The target is a C40 family peptidase from Micromonosporaceae.

Target sequence: MVSFALAQVGKRYVYATSGPNTYDCSGLVAAAYAKVGIKLPHQSEQIAAKGRRVPSGQWMPGDVIHTSGHVAIYIGGGKMVEAANPSSGVRVAPVRGGTAYRFL

Starting nanobody, numbered sequentially along the chain: QVQLVESGGGSVQPGESLRLSCQASGRGLEDYGFAWYRQAPGKQRELVARIFLLNYTIYGDSAWGRFTISRDNTRNTVYLQMTSLNVEDTAVYYCNGRNLMPRTLGELKDYWGRGTQVTVSS

In silico complex, binder last:
């Protein structure tokens, strides 16, 4: 699932899309989890509401990092893969804070 | 600016193994993903394997189970270990590098090496 998300780096951000050519933040997360048979809603706050919160220090690759209006996939090493915004598209970035949720 | 130089190509017989190397030079290479592509005469360039940050990998259909991509970040070198080679593996093999952490899509660039020839014949 994480390797799938990483393979999307460089694709464009388009609101309300979930692949294969363009993504928004929750669309990327939903598409990645679909690869492992887990259906997530296409909305960042609804994804967070369905997940099991992971305490600080216990984050693992695949966890969903949520900030207000945004979700990303934690990849380890203090980094995440995200569909960030129209200017940046899909990229790897340092984690900027937030709360992690586990579905695996 | 990133430069990529492939090596390790050559002629081998079917069933033999070969290890390709890609020496990368430049700044910020720790943020890069790397890949091996190949192009046989008359065919389109195809993905062989890709390695991301933290050693996540993806393999193309033709390589799965026979080839292994790896990277040595202390030597800035990417490897392709090829085993059980057959005549269909004859191609020019190219190293690719891409920054996975650009601030904007405009900063996203693919860098390519010149390629190294692999020939499998009896």
């Amino acid at each position: 699932m994480v390797s799938f998300a990483l393979a999307q780096v460089g694709k464009r951000y388009v609101y309300a899309t979930s692949g294969p050519n363009t993504y928004d933040c929750s669309g990327l997360v939903a598409a990645a989890y679909a690869k492992v048979g887990i259906k997530l809603p296409h909305q960042s706050e609804q994804i967070a509401a369905k997940g099991r919160r992971v305490p600080s220090g216990q984050w693992m690759p695949g966890d969903v990092i949520h900030t207000s209006g945004h979700v990303a996939i934690y990849i380890g090493g203090g980094k995440m893969v995200e569909a960030a915004n129209p200017s940046s598209g899909v990229r790897v970035a340092p984690v900027r804070g937030g709360t992690a949720y586990r579905f695996l | 600016q990133v430069q990529l130089v492939e090596s390790g190509g050559g002629s081998v017989q079917p069933g033999e193994s070969l290890r390709l190397s890609c020496q990368a030079s430049g700044r910020g290479l720790e943020d890069y993903g790397f890949a091996w592509y190949r192009q046989a005469p008359g065919k389109q360039r195809e993905l062989v394997a890709r390695i991301f940050l933290l050693n996540y990998t993806i393999y193309g259909d033709s390589a799965w189970g026979r080839f292994t991509i790896s990277r040595d970040n202390t030597r800035n070198t990417v490897y392709l270990q090829m085993t059980s080679l057959n005549v269909e593996d004859t191609a020019v093999y190219y190293c690719n590098g891409r920054n996975l952490m650009p601030r904007t899509l405009g900063e996203l660039k693919d860098y390519w090496g010149r390629g190294t020839q692999v020939t499998v014949s009896s």

Every structure and outcome here is a prediction, with no affinity measurement behind it.

The first mutant puts proline in place of the binder's Leu53 and valine in place of Leu105. Leu53, in the CDR2 loop, rests on target Val92, while Leu105, in CDR3, lies against target Gly10, Arg12, Ser88 and Gly89. Computed binding goes down, so the starting design remains the incumbent, the best so far. Pro53 finds no lasting contact, and Val105 keeps a backbone hydrogen bond with target Ser87 but packs only against Ser88. Both side chains probably lack leucine's reach.

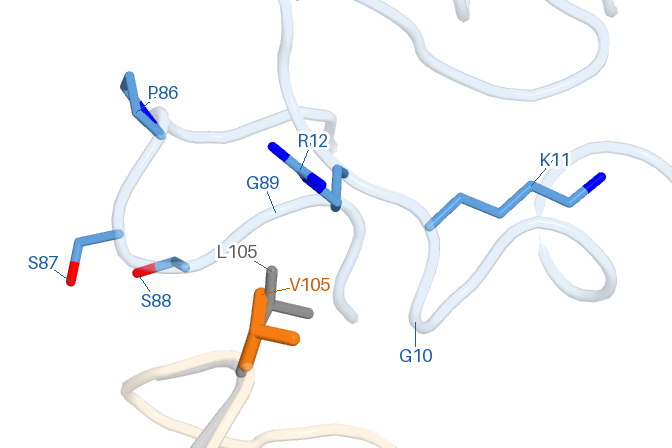
Valine in place of Leu105 near target Gly10, Arg12 and Ser88, with the old side chain gray, the new one orange and target residues blue. Throughout, dashed lines are the polar contacts of just the one model drawn; a bond that most other predictions lack is treated as absent in the text.

Next come phenylalanine in place of Leu100, a CDR3 residue lying on target Val9 and Val92, and asparagine in place of Leu105, which spans two target loops. This mutant scores below the incumbent. Backbone hydrogen bonds survive, but Phe100 packs only against target Val9, and Asn105 loses the leucine's packing. A small polar group seems a poor filler for that space.

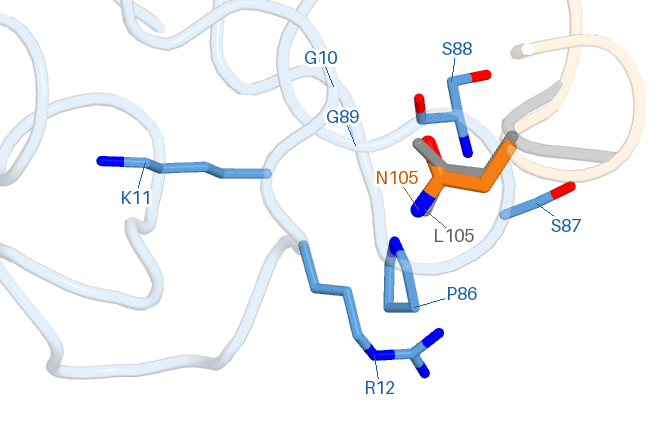
Asparagine in place of Leu105, with target Gly10, Arg12, Ser87 and Ser88.

Glutamine in place of Leu54 is paired with arginine in place of Pro102. The leucine covers target Ile75 and Gly76; the proline grazes target Arg91. Computed binding falls. Arg102 hydrogen-bonds to the backbone of target Ser88 and Val90, but Gln54 only skims the surface, and binder Tyr56 stops packing against target Ile75. The new bonds apparently cannot repay the lost nonpolar contact.

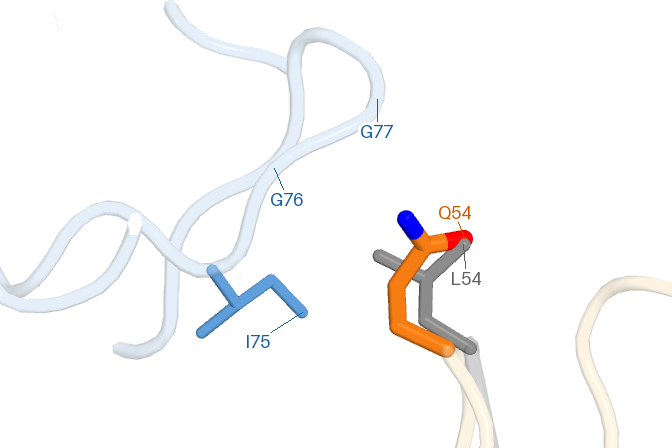
Glutamine in place of Leu54, beside target Ile75, Gly76 and Gly77.

A triple mutant has leucine in place of Phe52, threonine in place of Arg103 and methionine in place of Leu108. Phe52 sits on target Leu6 and Ala7, the Arg103 backbone bonds to target Ser88 and Arg91, and Leu108 meets target Gly10. The result scores far below the incumbent. No reliable binding arrangement emerges, so contacts cannot show which swap is responsible.

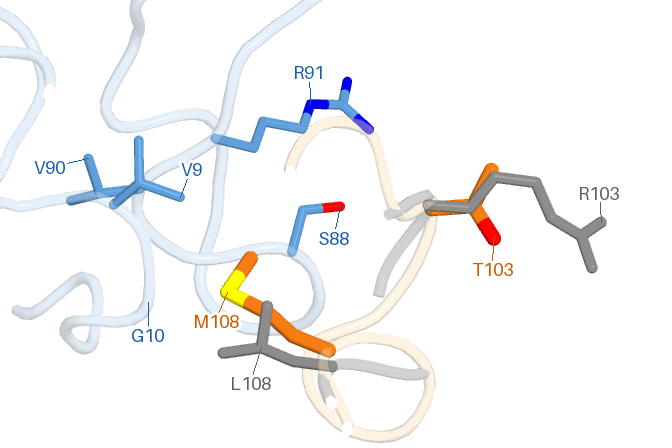
Threonine in place of Arg103 and methionine in place of Leu108, with target Gly10, Ser88 and Arg91.

Valine in place of Arg103 comes with serine in place of Thr104, which brushes target Ser87 and Ser88. Computed binding is essentially unchanged, and the incumbent stays. Ser104 is equally peripheral, and Val103 makes the same backbone bonds to target Ser88 and Arg91 as arginine, suggesting that the long charged side chain is dispensable here.

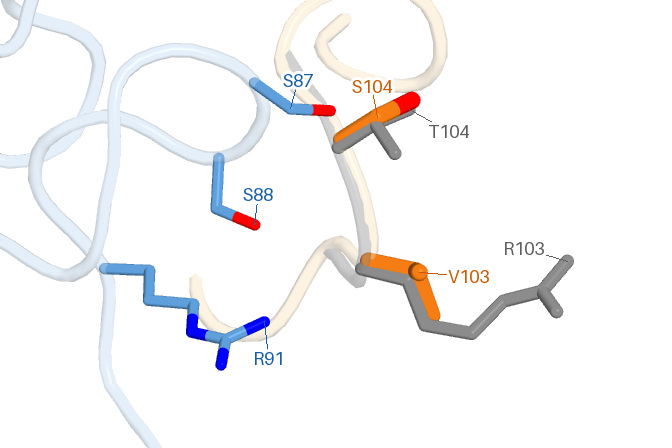
Valine in place of Arg103 and serine in place of Thr104, near target Ser87, Ser88 and Arg91.

The following mutant carries aspartate in place of Ile58, which leans on target Ser3, and asparagine in place of Leu108, which leans on target Gly10. Computed binding goes up, and both swaps are carried forward. Asp58 only grazes target Ala7, as Asn108 does target Val9 and Gly10. These contacts do not explain the gain, though polar groups may suit the interface's rim.

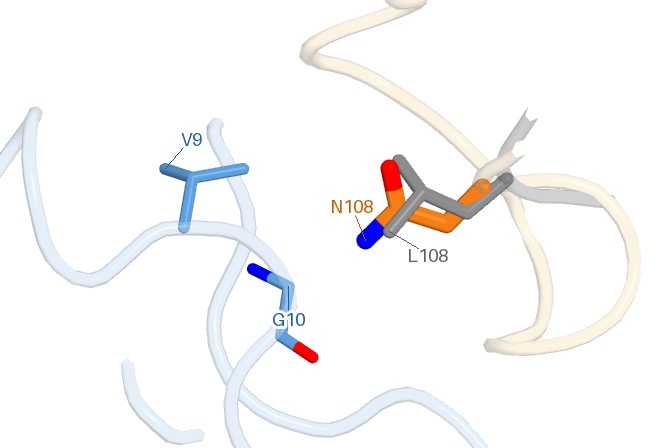
Asparagine in place of Leu108, beside target Val9 and Gly10.

Serine in place of Arg50 and methionine in place of Phe52 alter two residues facing a target helix, where both contact Ala7 and the ring also covers Leu6. The pair scores below the new incumbent. Ser50 has no stable partner, and Met52 holds only target Leu6. Uncovering the alanine may be the cost, despite a new hydrogen bond from Asn108 to target Gly10.

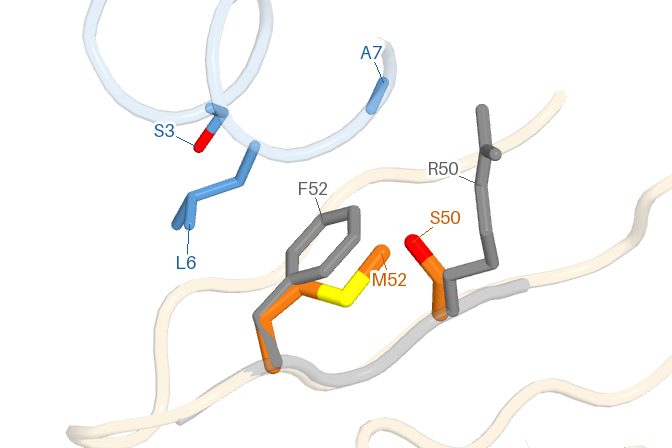
Methionine in place of Phe52 and serine in place of Arg50, with target Ser3, Leu6 and Ala7.

Phenylalanine in place of Leu100 now accompanies leucine in place of Pro102. The old side chains lie against target Val9 and Arg91, respectively. This mutant scores above the incumbent and replaces it. Phe100 reaches target Leu6, Val9 and Val92, Leu102 hardly meets target Arg91, and binder Leu53 picks up target Lys79. The ring plausibly fills a hydrophobic patch, though its earlier showing alongside Asn105 suggests that context matters.

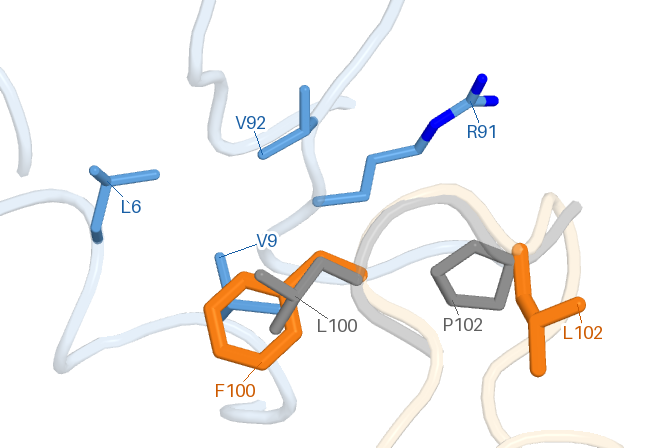
Phenylalanine in place of Leu100 and leucine in place of Pro102, with target Leu6, Val9, Arg91 and Val92.

Tryptophan goes in place of Tyr56, and phenylalanine in place of Met101. The tyrosine nestles against target Val2, Leu6 and Ile75, while the methionine spans target Lys79, Val92, Ala93 and Pro94. Computed binding drops. Phe101 keeps the same partners; Trp56 retains a hydrogen bond to the target's Ile75 backbone but shifts its packing from that residue to Pro61. Either larger ring may fit less comfortably.

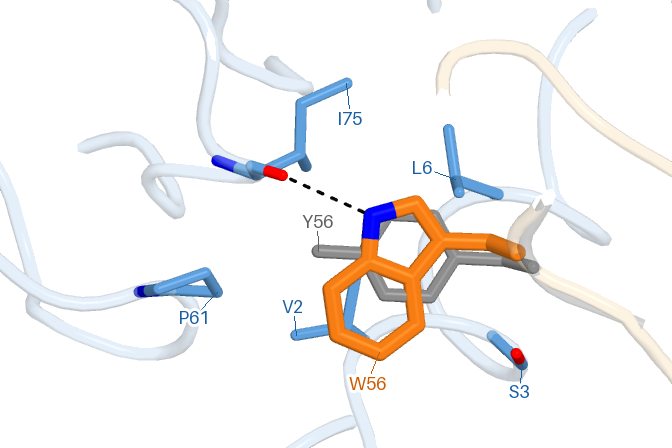
Tryptophan in place of Tyr56, among target Val2, Leu6, Pro61 and Ile75.

Valine in place of Arg50 and glutamine in place of Arg98 change residues that lightly touch the target, the former at Ala7 and the latter at Val9 and Gly10. The mutant scores below the incumbent. Neither replacement keeps a steady contact. So little is lost directly that the cause may lie in charge or loop support.

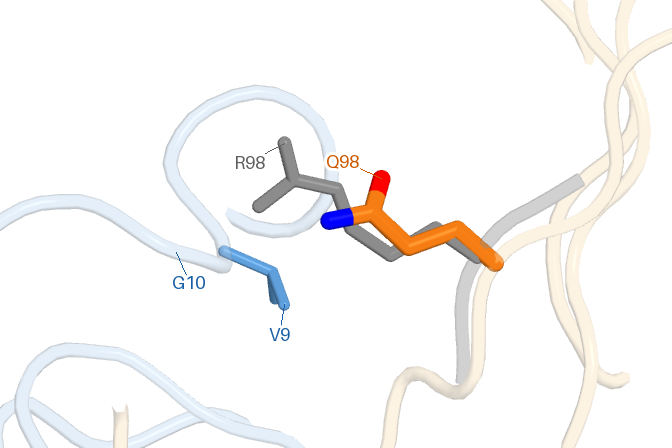
Glutamine in place of Arg98, near target Val9 and Gly10.

Leucine in place of Phe52 is combined with glutamine in place of Leu54. In the incumbent, Phe52 covers target Ser3, Leu6 and Ala7, and Leu54 covers target Ile75 and Gly76. Computed binding goes down sharply. Leu52 loses the alanine, Gln54 loses the glycine, and binder Tyr56 gives up both its packing and its hydrogen bond with target Ile75. These CDR2 residues appear to support one another.

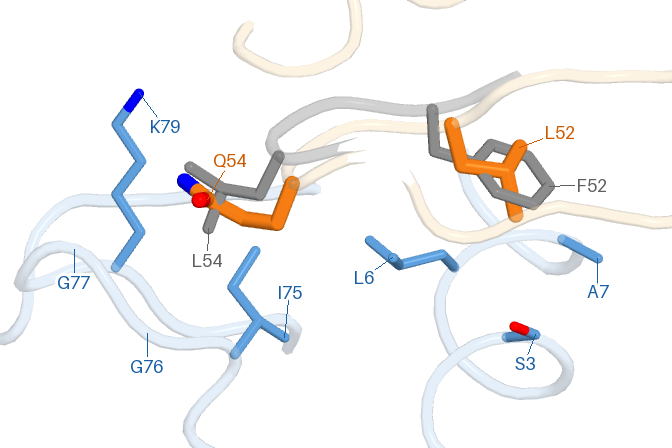
Leucine in place of Phe52 and glutamine in place of Leu54, with target Leu6, Ala7, Ile75 and Gly76.

Another mutant has isoleucine in place of both Phe52, on the target helix, and Arg103, whose backbone bonds to target Ser88. It scores far below the incumbent and cannot be placed on the target with confidence. Since the similar valine is tolerated at 103, losing the ring is the likelier cause.

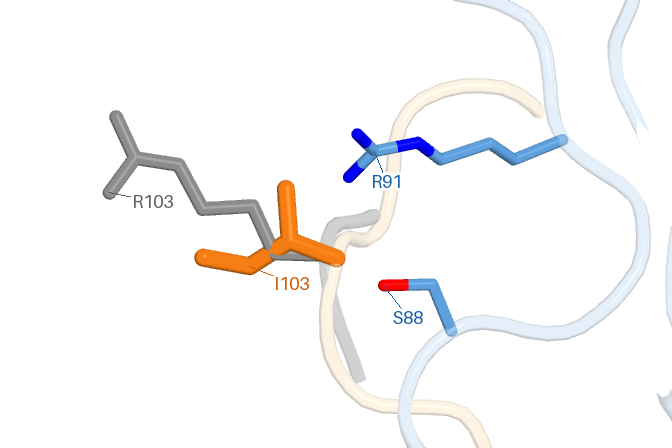
Isoleucine in place of Arg103, with target Ser88 and Arg91.

Three CDR3 swaps follow: lysine in place of Arg98, tyrosine in place of Phe100 and valine in place of Met101. On the target, the arginine brushes Val9 and Gly10, the ring covers Leu6, Val9 and Val92, and the methionine spans Lys79 and Val92 through Pro94. Computed binding rises, and all three enter the incumbent. Lys98 hydrogen-bonds to the backbone of target Val9, Tyr100 keeps both target valines, and Val101 keeps only Val92. Binder Leu102 gains packing and a backbone bond with target Arg91, and Asn108 bonds to target Gly10. The whole loop may sit better, though no single swap can take the credit.

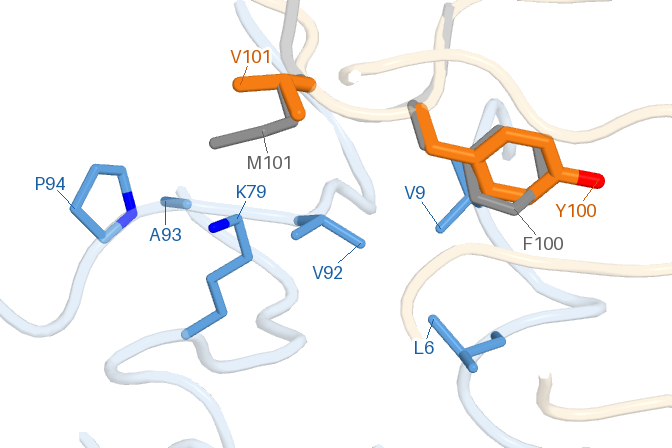
Tyrosine in place of Phe100 and valine in place of Met101, with target Leu6, Val9, Lys79 and Val92.

Tryptophan in place of Tyr100, which lies on target Val9 and Val92, is tried with threonine in place of Arg103, a backbone partner of target Ser88. Computed binding plunges, leaving no trustworthy model of the complex. Tryptophan may be too bulky, or threonine may disturb the loop.

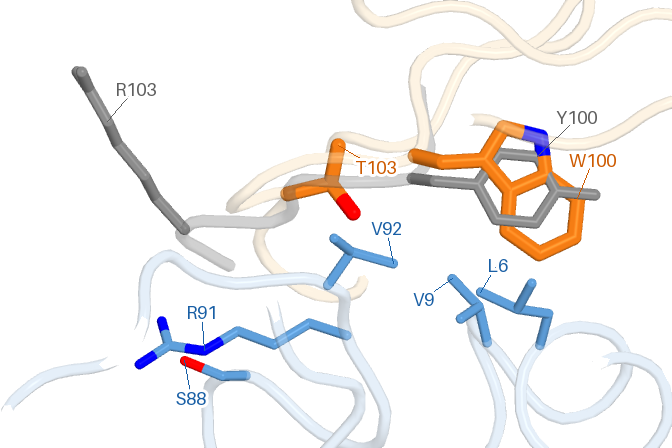
Tryptophan in place of Tyr100 and threonine in place of Arg103, with target Val9, Ser88 and Val92.

Proline in place of Thr57 and lysine in place of Arg103 alter residues whose backbones bond to target Ser3 and Ser88, respectively. This combination scores far below the incumbent. Both bonds persist, but Leu102 loses its hold on target Arg91, and Asn108 its bond to target Gly10. Those losses suggest a shifted CDR3, which either swap might cause.

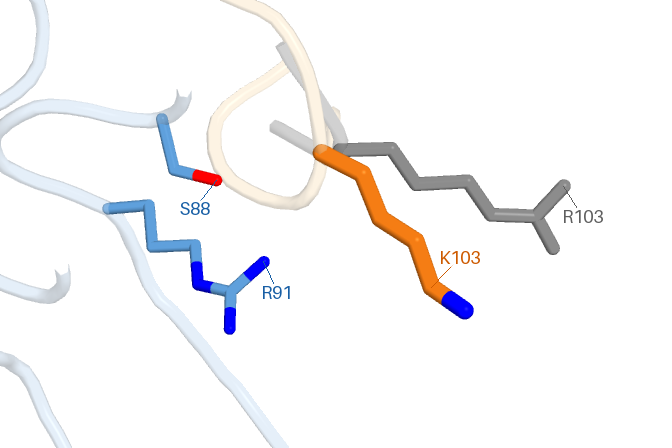
Lysine in place of Arg103, near target Ser88 and Arg91.

The next mutant has tyrosine in place of Leu53, phenylalanine in place of Leu54 and glutamate in place of Arg103. The leucines cover target Val92, Ile75 and Gly76, and the arginine's backbone bonds to target Ser88. Computed binding falls steeply. Tyr53 hydrogen-bonds to target Lys79, and Glu103 forms a salt bridge with target Arg91. However, neither Phe54 nor Tyr56 packs against target Ile75, and Val101 leaves target Val92. Added polar pairings seem a poor exchange for that hydrophobic fit.

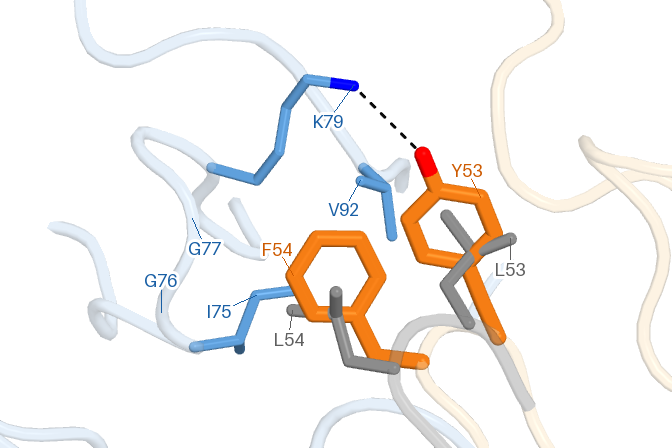
Phenylalanine in place of Leu54 and tyrosine in place of Leu53, with target Ile75, Lys79 and Val92.

Phenylalanine in place of Tyr56 joins arginine in place of Leu102. The tyrosine hydrogen-bonds to the backbone of target Ile75, and the leucine rests on target Val9 and Arg91. The mutant scores below the incumbent. Phe56 still packs but has no hydroxyl for the bond. Arg102 turns to the backbone of target Ser88 and Val90, and Asn108 loses target Gly10. Either swap could account for the decline.

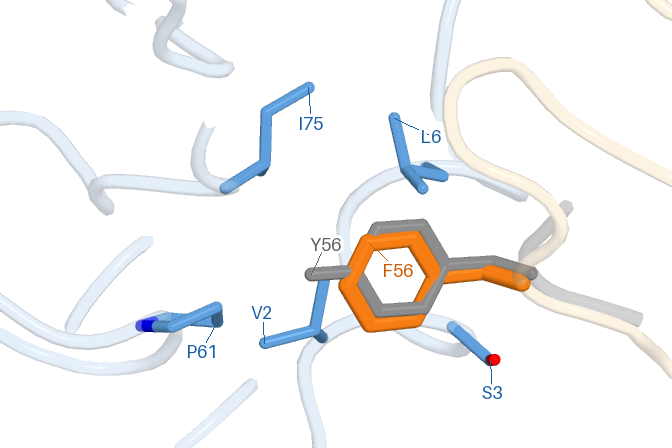
Phenylalanine in place of Tyr56, among target Val2, Leu6, Pro61 and Ile75.

Arginine in place of Leu102 is also tested with glutamine in place of Asn108, which both packs against and hydrogen-bonds to target Gly10. Computed binding goes down. Arg102 again trades packing for bonds to target Ser88 and Val90, while Gln108 scarcely touches the glycine. The longer amide may miss the geometry that asparagine finds.

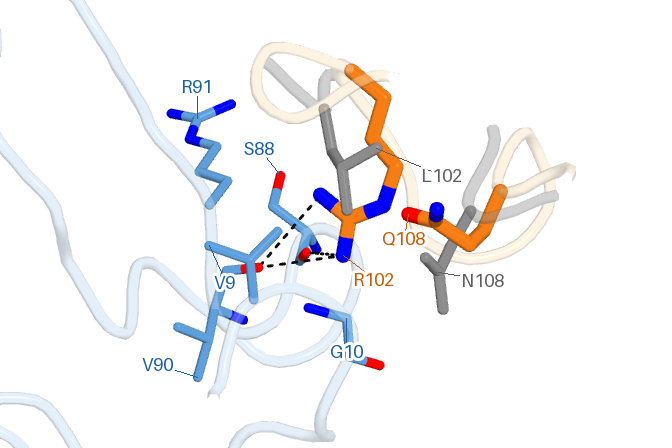
Arginine in place of Leu102 and glutamine in place of Asn108, with target Gly10, Ser88 and Val90.

Phenylalanine in place of Tyr100 comes with valine in place of Leu102; both old residues contact target Val9. This mutant scores far below the incumbent. Phe100 adds target Leu6, but Val102 keeps only its backbone bond to target Arg91, and Asn108 loses target Gly10. Because phenylalanine serves well in an earlier incumbent, valine's shorter reach is the likelier problem.

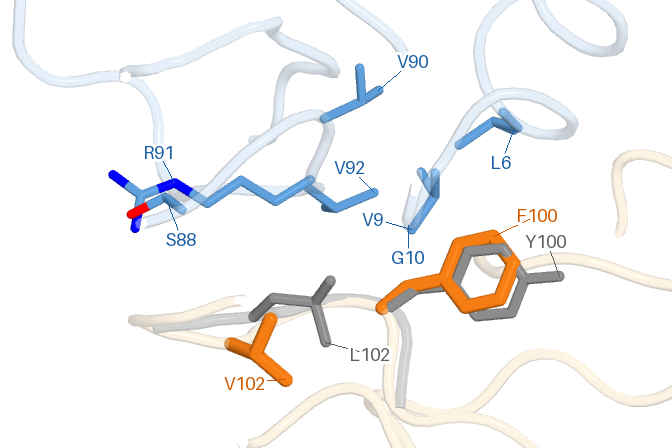
Phenylalanine in place of Tyr100 and valine in place of Leu102, with target Leu6, Val9, Arg91 and Val92.

The best design overall carries Asp58, Lys98, Tyr100, Val101, Leu102 and Asn108. Its computed binding is far above the starting design's, and its interface is predicted with confidence.

Final sequence: QVQLVESGGGSVQPGESLRLSCQASGRGLEDYGFAWYRQAPGKQRELVARIFLLNYTDYGDSAWGRFTISRDNTRNTVYLQMTSLNVEDTAVYYCNGKNYVLRTLGENKDYWGRGTQVTVSS

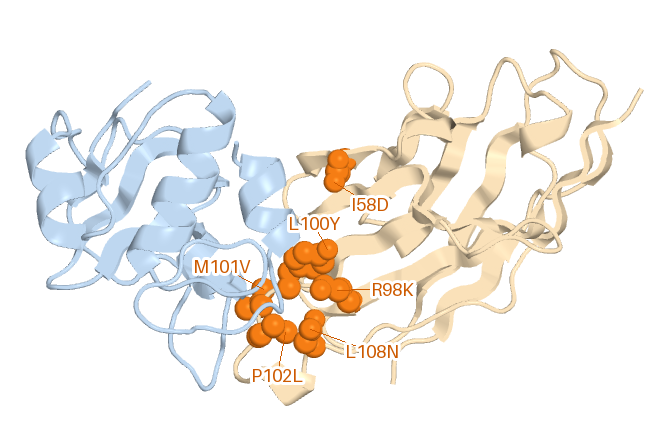
The final complex, with the target pale blue, the binder pale orange and side chains that differ from the start as orange spheres.

Against this target, the predictions favor closely fitted hydrophobic side chains combined with hydrogen bonds to the target's backbone. In CDR2, that means an aromatic Phe52 over target Ser3, Leu6 and Ala7, leucines at 53 and 54 against target Val92, Ile75 and Gly76, and Tyr56 supplying both a ring and a hydrogen bond at target Ile75.

In CDR3, they favor tyrosine or phenylalanine at 100 over target Val9 and Val92, with compact Val101 accompanying the tyrosine. Leucine's reach suits position 102, against target Val9 and Arg91, and position 105, between the target loops bearing Gly10 and Ser88. Lys98 and Asn108 offer hydrogen bonds to the backbone of target Val9 and Gly10. Position 103 works through its backbone and accepts valine, although every other replacement there belongs to a mutant that scores far lower.

Since the swaps come in groups, individual preferences remain inferences. With that caution, the predictions argue against removing the ring at 52, shortening the leucines at 102 or 105, introducing tryptophan at 56 or 100, placing proline in CDR2, and giving up nonpolar packing to gain a hydrogen bond or salt bridge.